Client: The target is translation initiation factor IF-3 from Candidatus Bipolaricaulota.

Target sequence: MRREFRVNEQIRSREVLLIDADGRSLGVHPVESALALARERGLDLVEVAPEANPVVCKIVDYGKYRYQLGKREKKQQKTSRLKEVKFTIQTGEHDFQTKLGRIREFLDAGHKVRVSVFFKGRQIIHIGKGEEILTRVTTETKDMARVDQEAVTKGRTLQMLLVPLPRKGGRNEDKDPQIVSEEV

Starting minibinder sequence: SEAEADAEFGDAATELAFMLYDGEFPLSAKRRQMRRVRRAHRPMEGERWARNFFRWLVRKLRRAEEEAAQ

Structure prediction before any mutation:
């Protein structure tokens, strides 16, 4: 749930621990002095820790700061996380479809998916069946993903990496500081 | 330097305070930022203001974790 910070004249405390824009502590100040300093710099005074004693305030451009933090975090969320879905050569058709559904959900959410086939005991002699499972997954996700790393053996697993395809015309948000121009 | 440690902690700690107060940030992001704050706090452990702020942040994150588990 989103809450509003108290800014500027909304701050009720008489004294505040003042943090400068660069992160340095300026010590405890009367709120009026902290407001004057923020105003002199053309910035806001934001009550970042209202329940601390003394309350903590930061000198910052409030709107820009919130926007930049939110944008940075959304980029980190949209920087794909790596999900893993595991099979065995004994995976039945029902379980295959369930796991395929999970793979498709992860890809639709923008995640990379490591698809692994684990071999128990002597099952490793049947690596070809593992390759068949991976080929089938590739085929059944071709509409929404590409293989970023071809199947390789790693210990007792055969694994590959799927990455989601770009949506709507192949635009890449990570490509250009002038992404808004979109002239390519 | 002591000025650089001060700025590093104050910057990391106020960012976490923003993230904890603004409900748009997932718990994983708050935890990630707390690791940064904890590292930056070490050279500042001698400063009373930093210890008090750090303890406050730990309590708020623990509360956020408990609310997420409910």
């Amino acid at each position: 749930m989103r809450r509003e910070f108290r800014v500027n004249e909304q701050i009720r405390s008489r004294e505040v621990l003042l943090i400068d824009a660069d992160g340095r502590s300026l010590g405890v100040h009367p709120v009026e002095s902290a407001l004057a300093l923020a105003r002199e710099r053309g910035l806001d005074l934001v009550e970042v820790a209202p329940e601390a004693n003394p309350v903590v305030c930061k000198i910052v451009d409030y709107g820009k700061y919130r926007y930049q933090l939110g944008k940075r975090e959304k980029k980190q969320q949209k920087t794909s996380r790596l999900k893993e879905v595991k099979f065995t050569i004994q995976t039945g058709e029902h379980d295959f479809q369930t796991k395929l559904g999970r793979i498709r959900e992860f890809l639709d959410a923008g995640h990379k998916v490591r698809v692994s086939v684990f071999f128990k005991g002597r099952q490793i002699i049947h690596i070809g069946k593992g390759e068949e499972i991976l080929t089938r997954v590739t085929t059944e996700t071709k509409d929404m993903a590409r293989v970023d790393q071809e199947a390789v053996t790693k210990g007792r697993t055969l694994q590959m990496l799927l990455v989601p395809l770009p949506r709507k015309g192949g635009r890449n948000e990570d490509k250009d500081p002038q992404i808004v121009s979109e002239e390519v | 330097s002591e000025a650089e440690a001060d700025a590093e902690f104050g910057d990391a700690a106020t960012e976490l305070a923003f993230m904890l107060y603004d409900g748009e940030f997932p718990l994983s992001a708050k935890r990630r930022q707390m690791r940064r704050v904890r590292r930056a706090h070490r050279p500042m452990e001698g400063e009373r203001w930093a210890r008090n702020f750090f303890r406050w942040l730990v309590r708020k994150l623990r509360r956020a974790e408990e609310e997420a588990a409910q």

Consultant: Every structure and binding outcome here is a prediction from a modelled interface, not a measurement.

Client: What does p.Glu15Asp + p.Ser28Glu do to the binder in the first trial?

Consultant: It ranks far better and becomes the parent sequence. In binder helix 1, the shorter Asp15 keeps glutamate's salt bridge to target Arg72 and contact with Leu69, and adds a hydrogen bond to Tyr65. Position 28, in helix 2, has no lasting contact before or after. The binder shifts, bringing its Phe18 onto target Arg66 and off Val46 and Val48. The shorter acid may fit better, but neither change is tested alone.

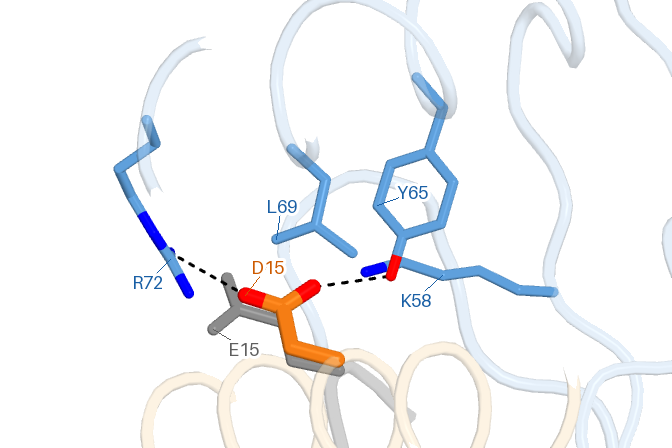
Binder change p.Glu15Asp, with the old side chain gray, the new one orange, and target Lys58, Tyr65, Leu69 and Arg72 blue. These views use one predicted model apiece and draw its polar contacts as dashes; the description keeps to bonds found in a majority of the models.

Client: What about p.Asp6Glu, in helix 1?

Consultant: It ranks about level, so the parent sequence stays. Although the pose moves, either acid rests against target Arg24 and hydrogen-bonds to the Ser25 backbone. The extra length appears to add little.

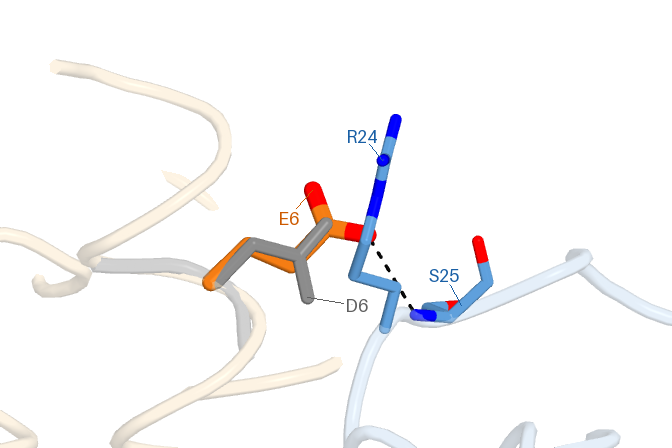
Change p.Asp6Glu beside target Arg24 and Ser25, with the old binder overlaid on the new pose.

Client: How does p.Ala7Lys + p.Asp15Tyr fare, both in helix 1?

Consultant: It scores far below the parent sequence and is dropped. Where Ala7 only grazes the target, Lys7 contacts target Asp22 and Arg24. Tyr15 touches target Leu69 and Ile179 but gives up the bonds to Tyr65 and Arg72. As the binder moves, its Thr14 also loses target Ile19, Val48 and a hydrogen bond to Lys58. A bulky neutral ring may be a poor substitute for the acid, though Lys7 could contribute.

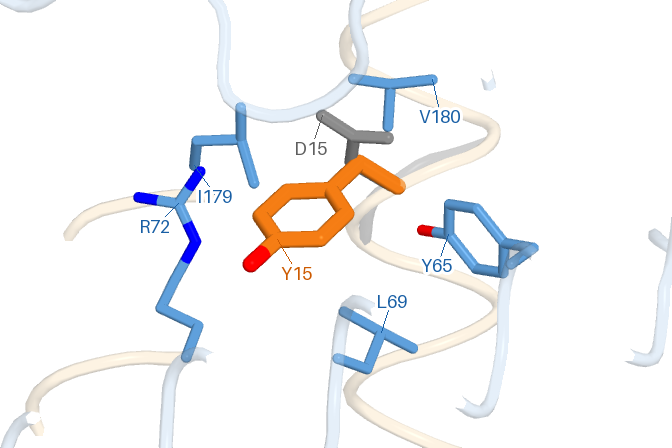
Change p.Asp15Tyr near target Tyr65, Leu69, Arg72 and Ile179, with the old binder overlaid on the new pose.

Client: And p.Asp22Ala + p.Trp56Lys, in helices 1 and 3?

Consultant: That pair is predicted to destabilize the complex greatly. In the parent sequence, Asp22 forms salt bridges with target Arg2 and Arg66, while Trp56 covers target Ala49, Glu51 and Ala52. The variant cannot be placed reliably, so its contacts are unknown. Losing the acid, the broad ring or both may be responsible.

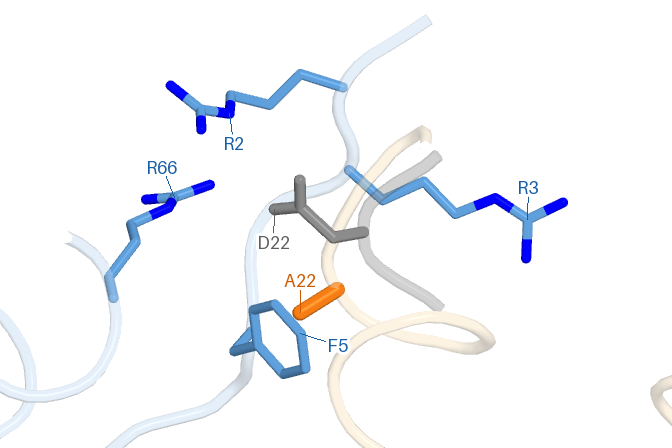
Change p.Asp22Ala overlaid on the earlier pose, near target Arg2, Arg3, Phe5 and Arg66.

Client: What happens with p.Asp6Tyr + p.Asp22Leu?

Consultant: It ranks far worse, and the parent sequence stands. Larger, uncharged side chains replace the acid beside target Arg24 and Ser25 and the acid paired with Arg2 and Arg66. They may suit these polar surroundings poorly, but there is no trustworthy pose to show it or to separate their effects.

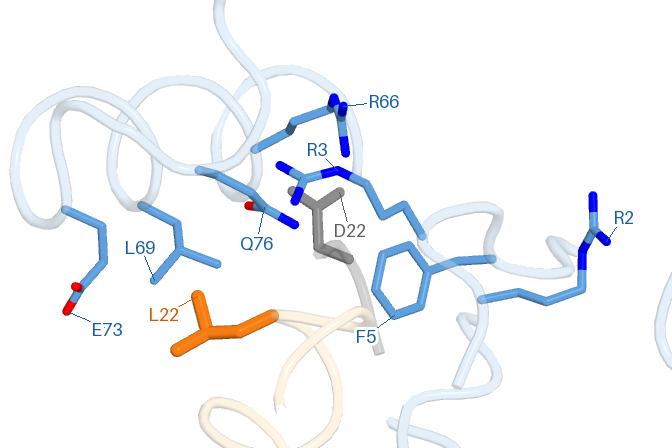
Change p.Asp22Leu with target residues including Arg2, Arg3, Phe5 and Arg66.

Client: How about p.Asp11Glu + p.Trp56Tyr?

Consultant: This trial is predicted to strengthen binding, and both changes carry forward. In helix 1, Asp11 has a salt bridge to target Lys58, which Glu11 merely brushes. Tyr56 keeps tryptophan's packing against target Ala49, Glu51 and Ala52, without its hydrogen bond to the Glu51 backbone. The pose shifts, and binder Asp22 loses its bridge to target Arg2. These losses do not explain the gain.

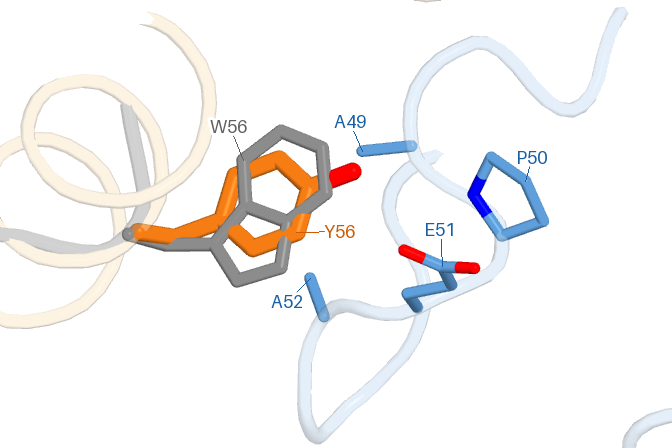
Change p.Trp56Tyr beside target Ala49, Pro50, Glu51 and Ala52, with the old binder overlaid on the new pose.

Client: What does p.Asp6Glu do in this parent sequence?

Consultant: The ranking is essentially unchanged, so Asp6 stays. Glu6 keeps the hydrogen bond to the target's Ser25 backbone and adds packing against Arg24, while binder Asp15 settles against target Tyr65. Added contacts need not bring an advantage.

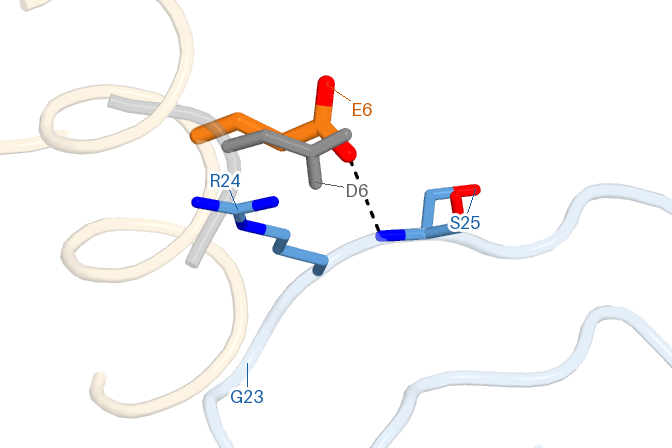
Change p.Asp6Glu beside target Gly23, Arg24 and Ser25.

Client: What comes of p.Glu24Lys + p.Arg42Tyr?

Consultant: It scores about the same and is not kept. Glu24, in the loop after helix 1, forms a salt bridge with target Arg2. Lys24 loses it and puts a positive charge near target Arg66. Position 42, in helix 2, has no consistent contact either way. The pose shifts, but the contacts do not explain why the charge reversal is tolerated.

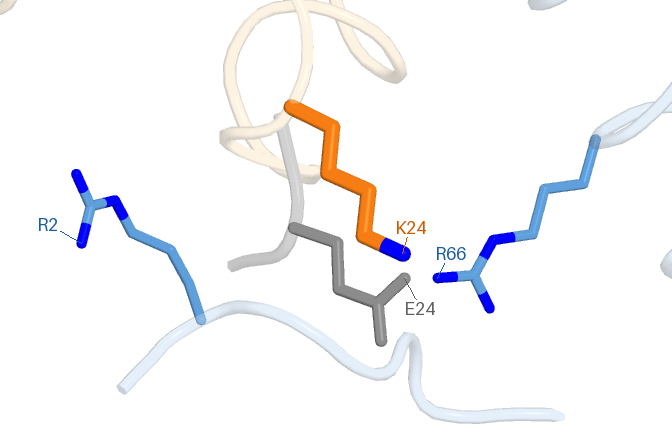
Change p.Glu24Lys with target Arg2 and Arg66.

Client: And p.Glu11Asn + p.Thr14Val, along helix 1?

Consultant: It ranks alongside the parent sequence, which stays. Asn11 hydrogen-bonds to target Lys58 and the target's Asp22 backbone, both of which Glu11 only skims. Val14, similar in shape to threonine, still sits against target Ile19, Val48 and Lys58 but lacks the hydroxyl that bonds to Lys58. Either that bond is dispensable or Asn11 may compensate.

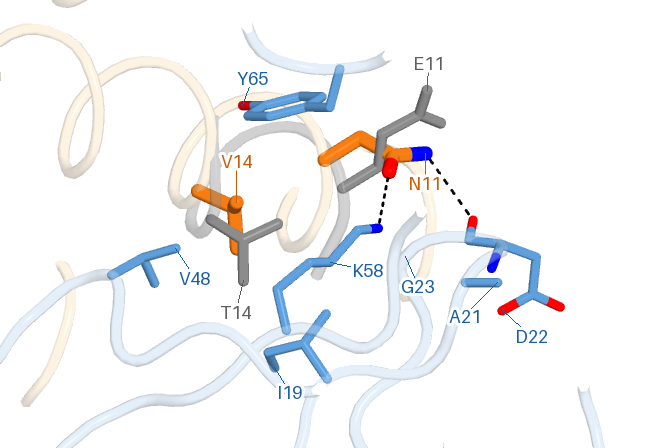
Changes p.Glu11Asn + p.Thr14Val with target residues including Ile19, Asp22, Val48 and Lys58.

Client: Where does p.Glu11Gln + p.Tyr21Phe land?

Consultant: Predicted binding hardly moves, and neither change is kept. Gln11 gains a hydrogen bond to target Lys58. Late in helix 1, Phe21 loses tyrosine's hydrogen bond to the target's Glu4 backbone but still lies against Arg3, Phe5 and Pro50 in a shifted pose. The hydroxyl seems unnecessary, at least alongside Gln11.

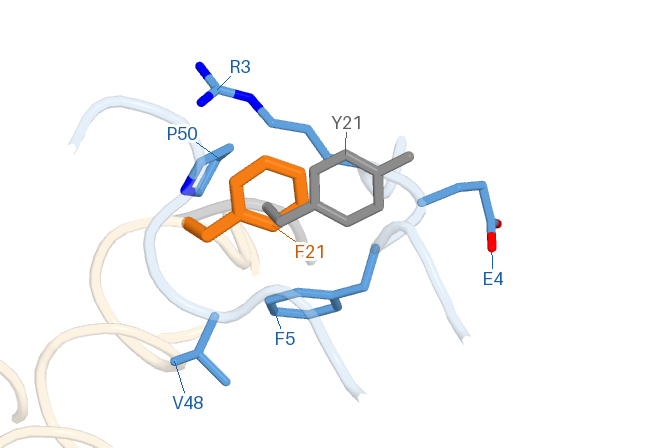
Change p.Tyr21Phe among target Arg3, Glu4, Phe5, Val48 and Pro50.

Client: What is the result for p.Phe18Asn + p.Trp49Lys?

Consultant: It is predicted to weaken binding sharply and is set aside. From helix 1, Phe18 nestles among target Phe5, Tyr62, Tyr65, Arg66 and Leu69. From helix 3, Trp49 covers target Leu17, Ile19 and Ser25. No dependable pose emerges for the variant. Polar side chains probably cannot replace rings on these largely hydrophobic patches, though each change's share is unknown.

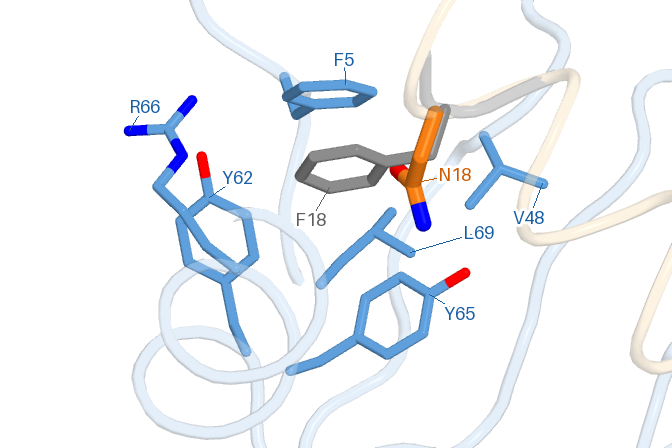
Change p.Phe18Asn overlaid on the earlier pose, near target Phe5, Tyr62, Tyr65, Arg66 and Leu69.

Client: How does p.Asp22Ser compare?

Consultant: It scores above the parent sequence and replaces it. Ser22 keeps the contact with target Phe5, gives up the salt bridge to Arg66 and gains a backbone-to-backbone hydrogen bond with Arg3. Binder Glu24 now pairs with target Arg66, and binder Met19 reaches target Leu69, although binder Tyr21 loses its bond to target Glu4. The small serine may let the backbones meet while a neighbouring acid takes over the charge pairing.

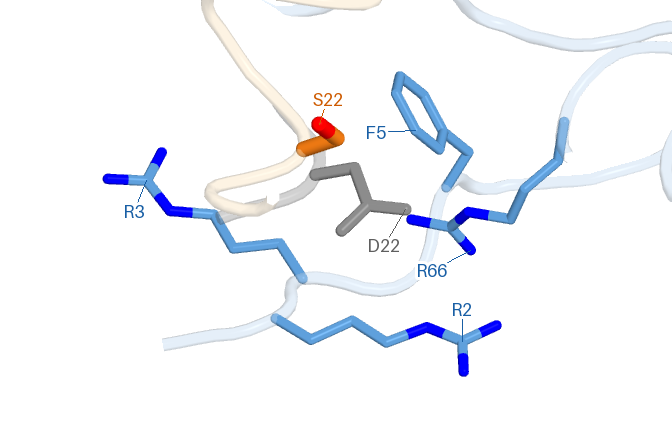
Change p.Asp22Ser beside target Arg2, Arg3, Phe5 and Arg66.

Client: What about p.Ser22Asn + p.Arg35Trp?

Consultant: It ranks worse, so Ser22 and Arg35 remain. Asn22 preserves serine's contacts with target Arg3 and Phe5. In helix 2, Arg35 touches target Pro166, and Trp35 extends that to Arg146 and Leu165. Binder Asp15 also gains a salt bridge to target Lys58. The contacts do not account for the decline, and neither change can be singled out.

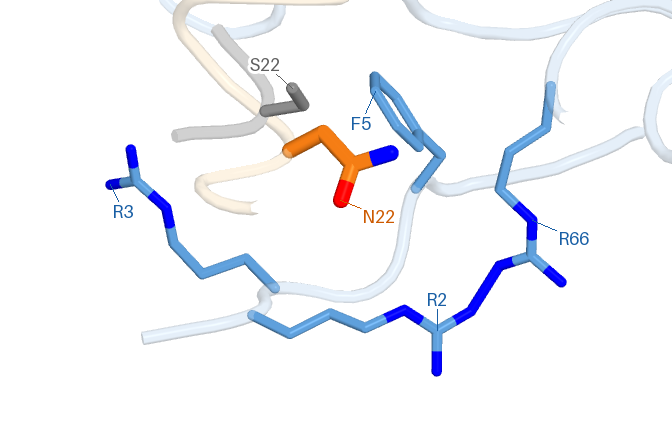
Change p.Ser22Asn beside target Arg2, Arg3, Phe5 and Arg66.

Client: What does p.Tyr21Lys do?

Consultant: It scores roughly level and is not adopted. Lys21 loses tyrosine's contact with target Arg3 but still leans on Phe5 and Pro50. Its long hydrocarbon stem may stand in for the ring.

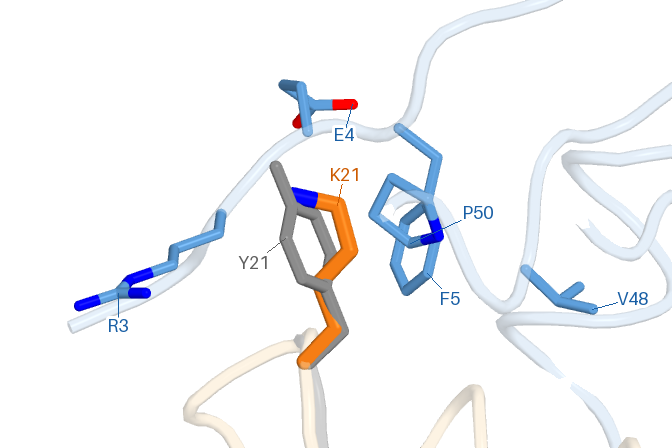
Change p.Tyr21Lys among target Arg3, Glu4, Phe5, Val48 and Pro50.

Client: And p.Thr14Asp + p.Tyr21Phe?

Consultant: This trial is predicted to destabilize the complex severely, leaving the parent sequence in place. Thr14 sits against target Ile19, Val48 and Lys58, and Tyr21 against target Arg3, Phe5 and Pro50, but the variant's placement is uncertain. Since Phe21 is tolerated in an earlier pair, Asp14 is the likelier cause. Burying a charge against hydrophobic residues would be costly, which also fits the tolerance for valine there.

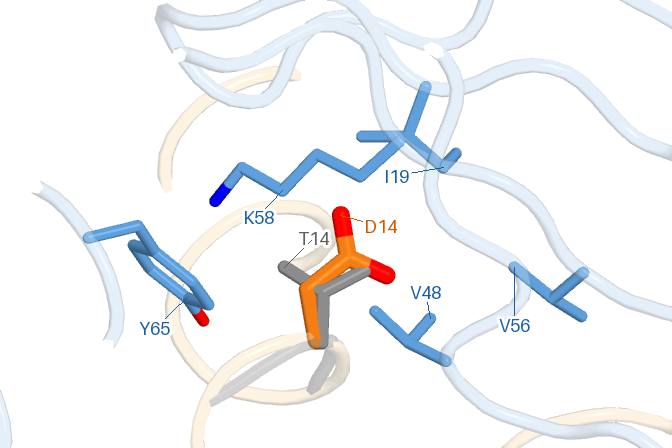
Change p.Thr14Asp overlaid on the earlier pose, near target Ile19, Val48, Val56, Lys58 and Tyr65.

Client: How does p.Arg62Phe fare, in helix 3?

Consultant: It ranks about the same and is not kept. Neither side chain holds a persistent contact with the target, which probably explains the indifference.

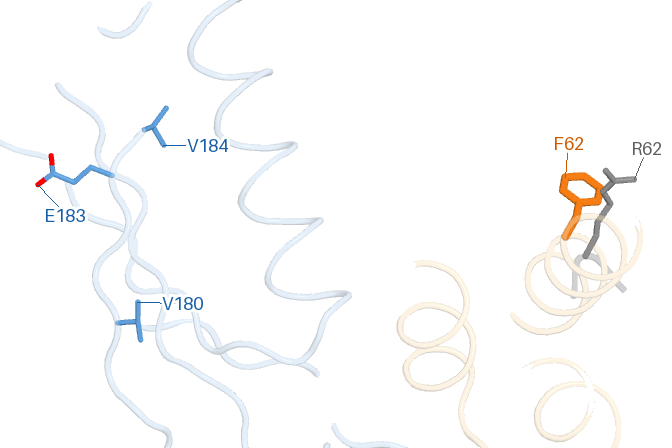
Change p.Arg62Phe with target Val180, Glu183 and Val184.

Client: Which design ranks best overall?

Consultant: The one carrying p.Asp11Glu + p.Glu15Asp + p.Asp22Ser + p.Ser28Glu + p.Trp56Tyr. It ranks far better than the start, and its interface is predicted with confidence. In this model, its Glu28 also forms a salt bridge with target Lys112.

Final sequence: SEAEADAEFGEAATDLAFMLYSGEFPLEAKRRQMRRVRRAHRPMEGERWARNFFRYLVRKLRRAEEEAAQ

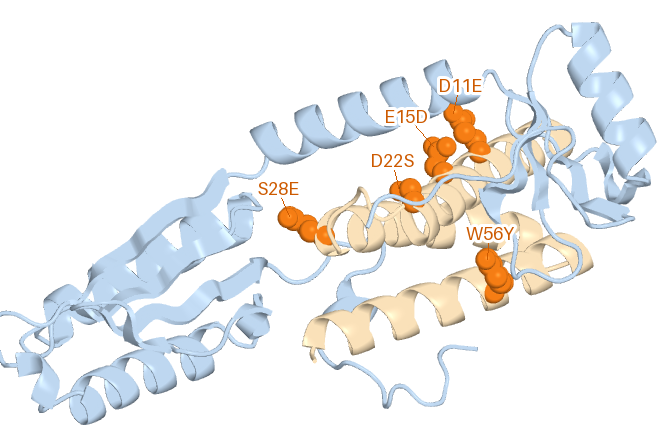
The whole final complex, with the target pale blue, the binder pale orange and side chains that differ from the start as orange spheres.

Client: What does this target want from a binder?

Consultant: The predictions favor hydrophobic packing edged with polar contacts. On helix 1, that means aromatic Phe18 among target Phe5, Tyr62 and Tyr65, and a compact, uncharged residue at 14 against target Ile19 and Val48. They favor a short acid at binder position 15 for target Tyr65 and Arg72, and serine at 22 beside the target's Arg3 backbone. On helix 3, they favor rings at 49, over target Leu17 and Ile19, and at 56, over target Ala49 and Ala52. Of these preferences, only Ser22 rests on an isolated change.

Binder positions 11, 21, 24, 42 and 62 appear more permissive, and 6 accepts either acid. The predictions argue against a charge at 14, a bulky ring at 15, and polar replacements for the rings at 18, 49 and 56. Alanine, leucine and asparagine at 22 also appear only in worse-ranking designs, though all these cautions come from paired changes.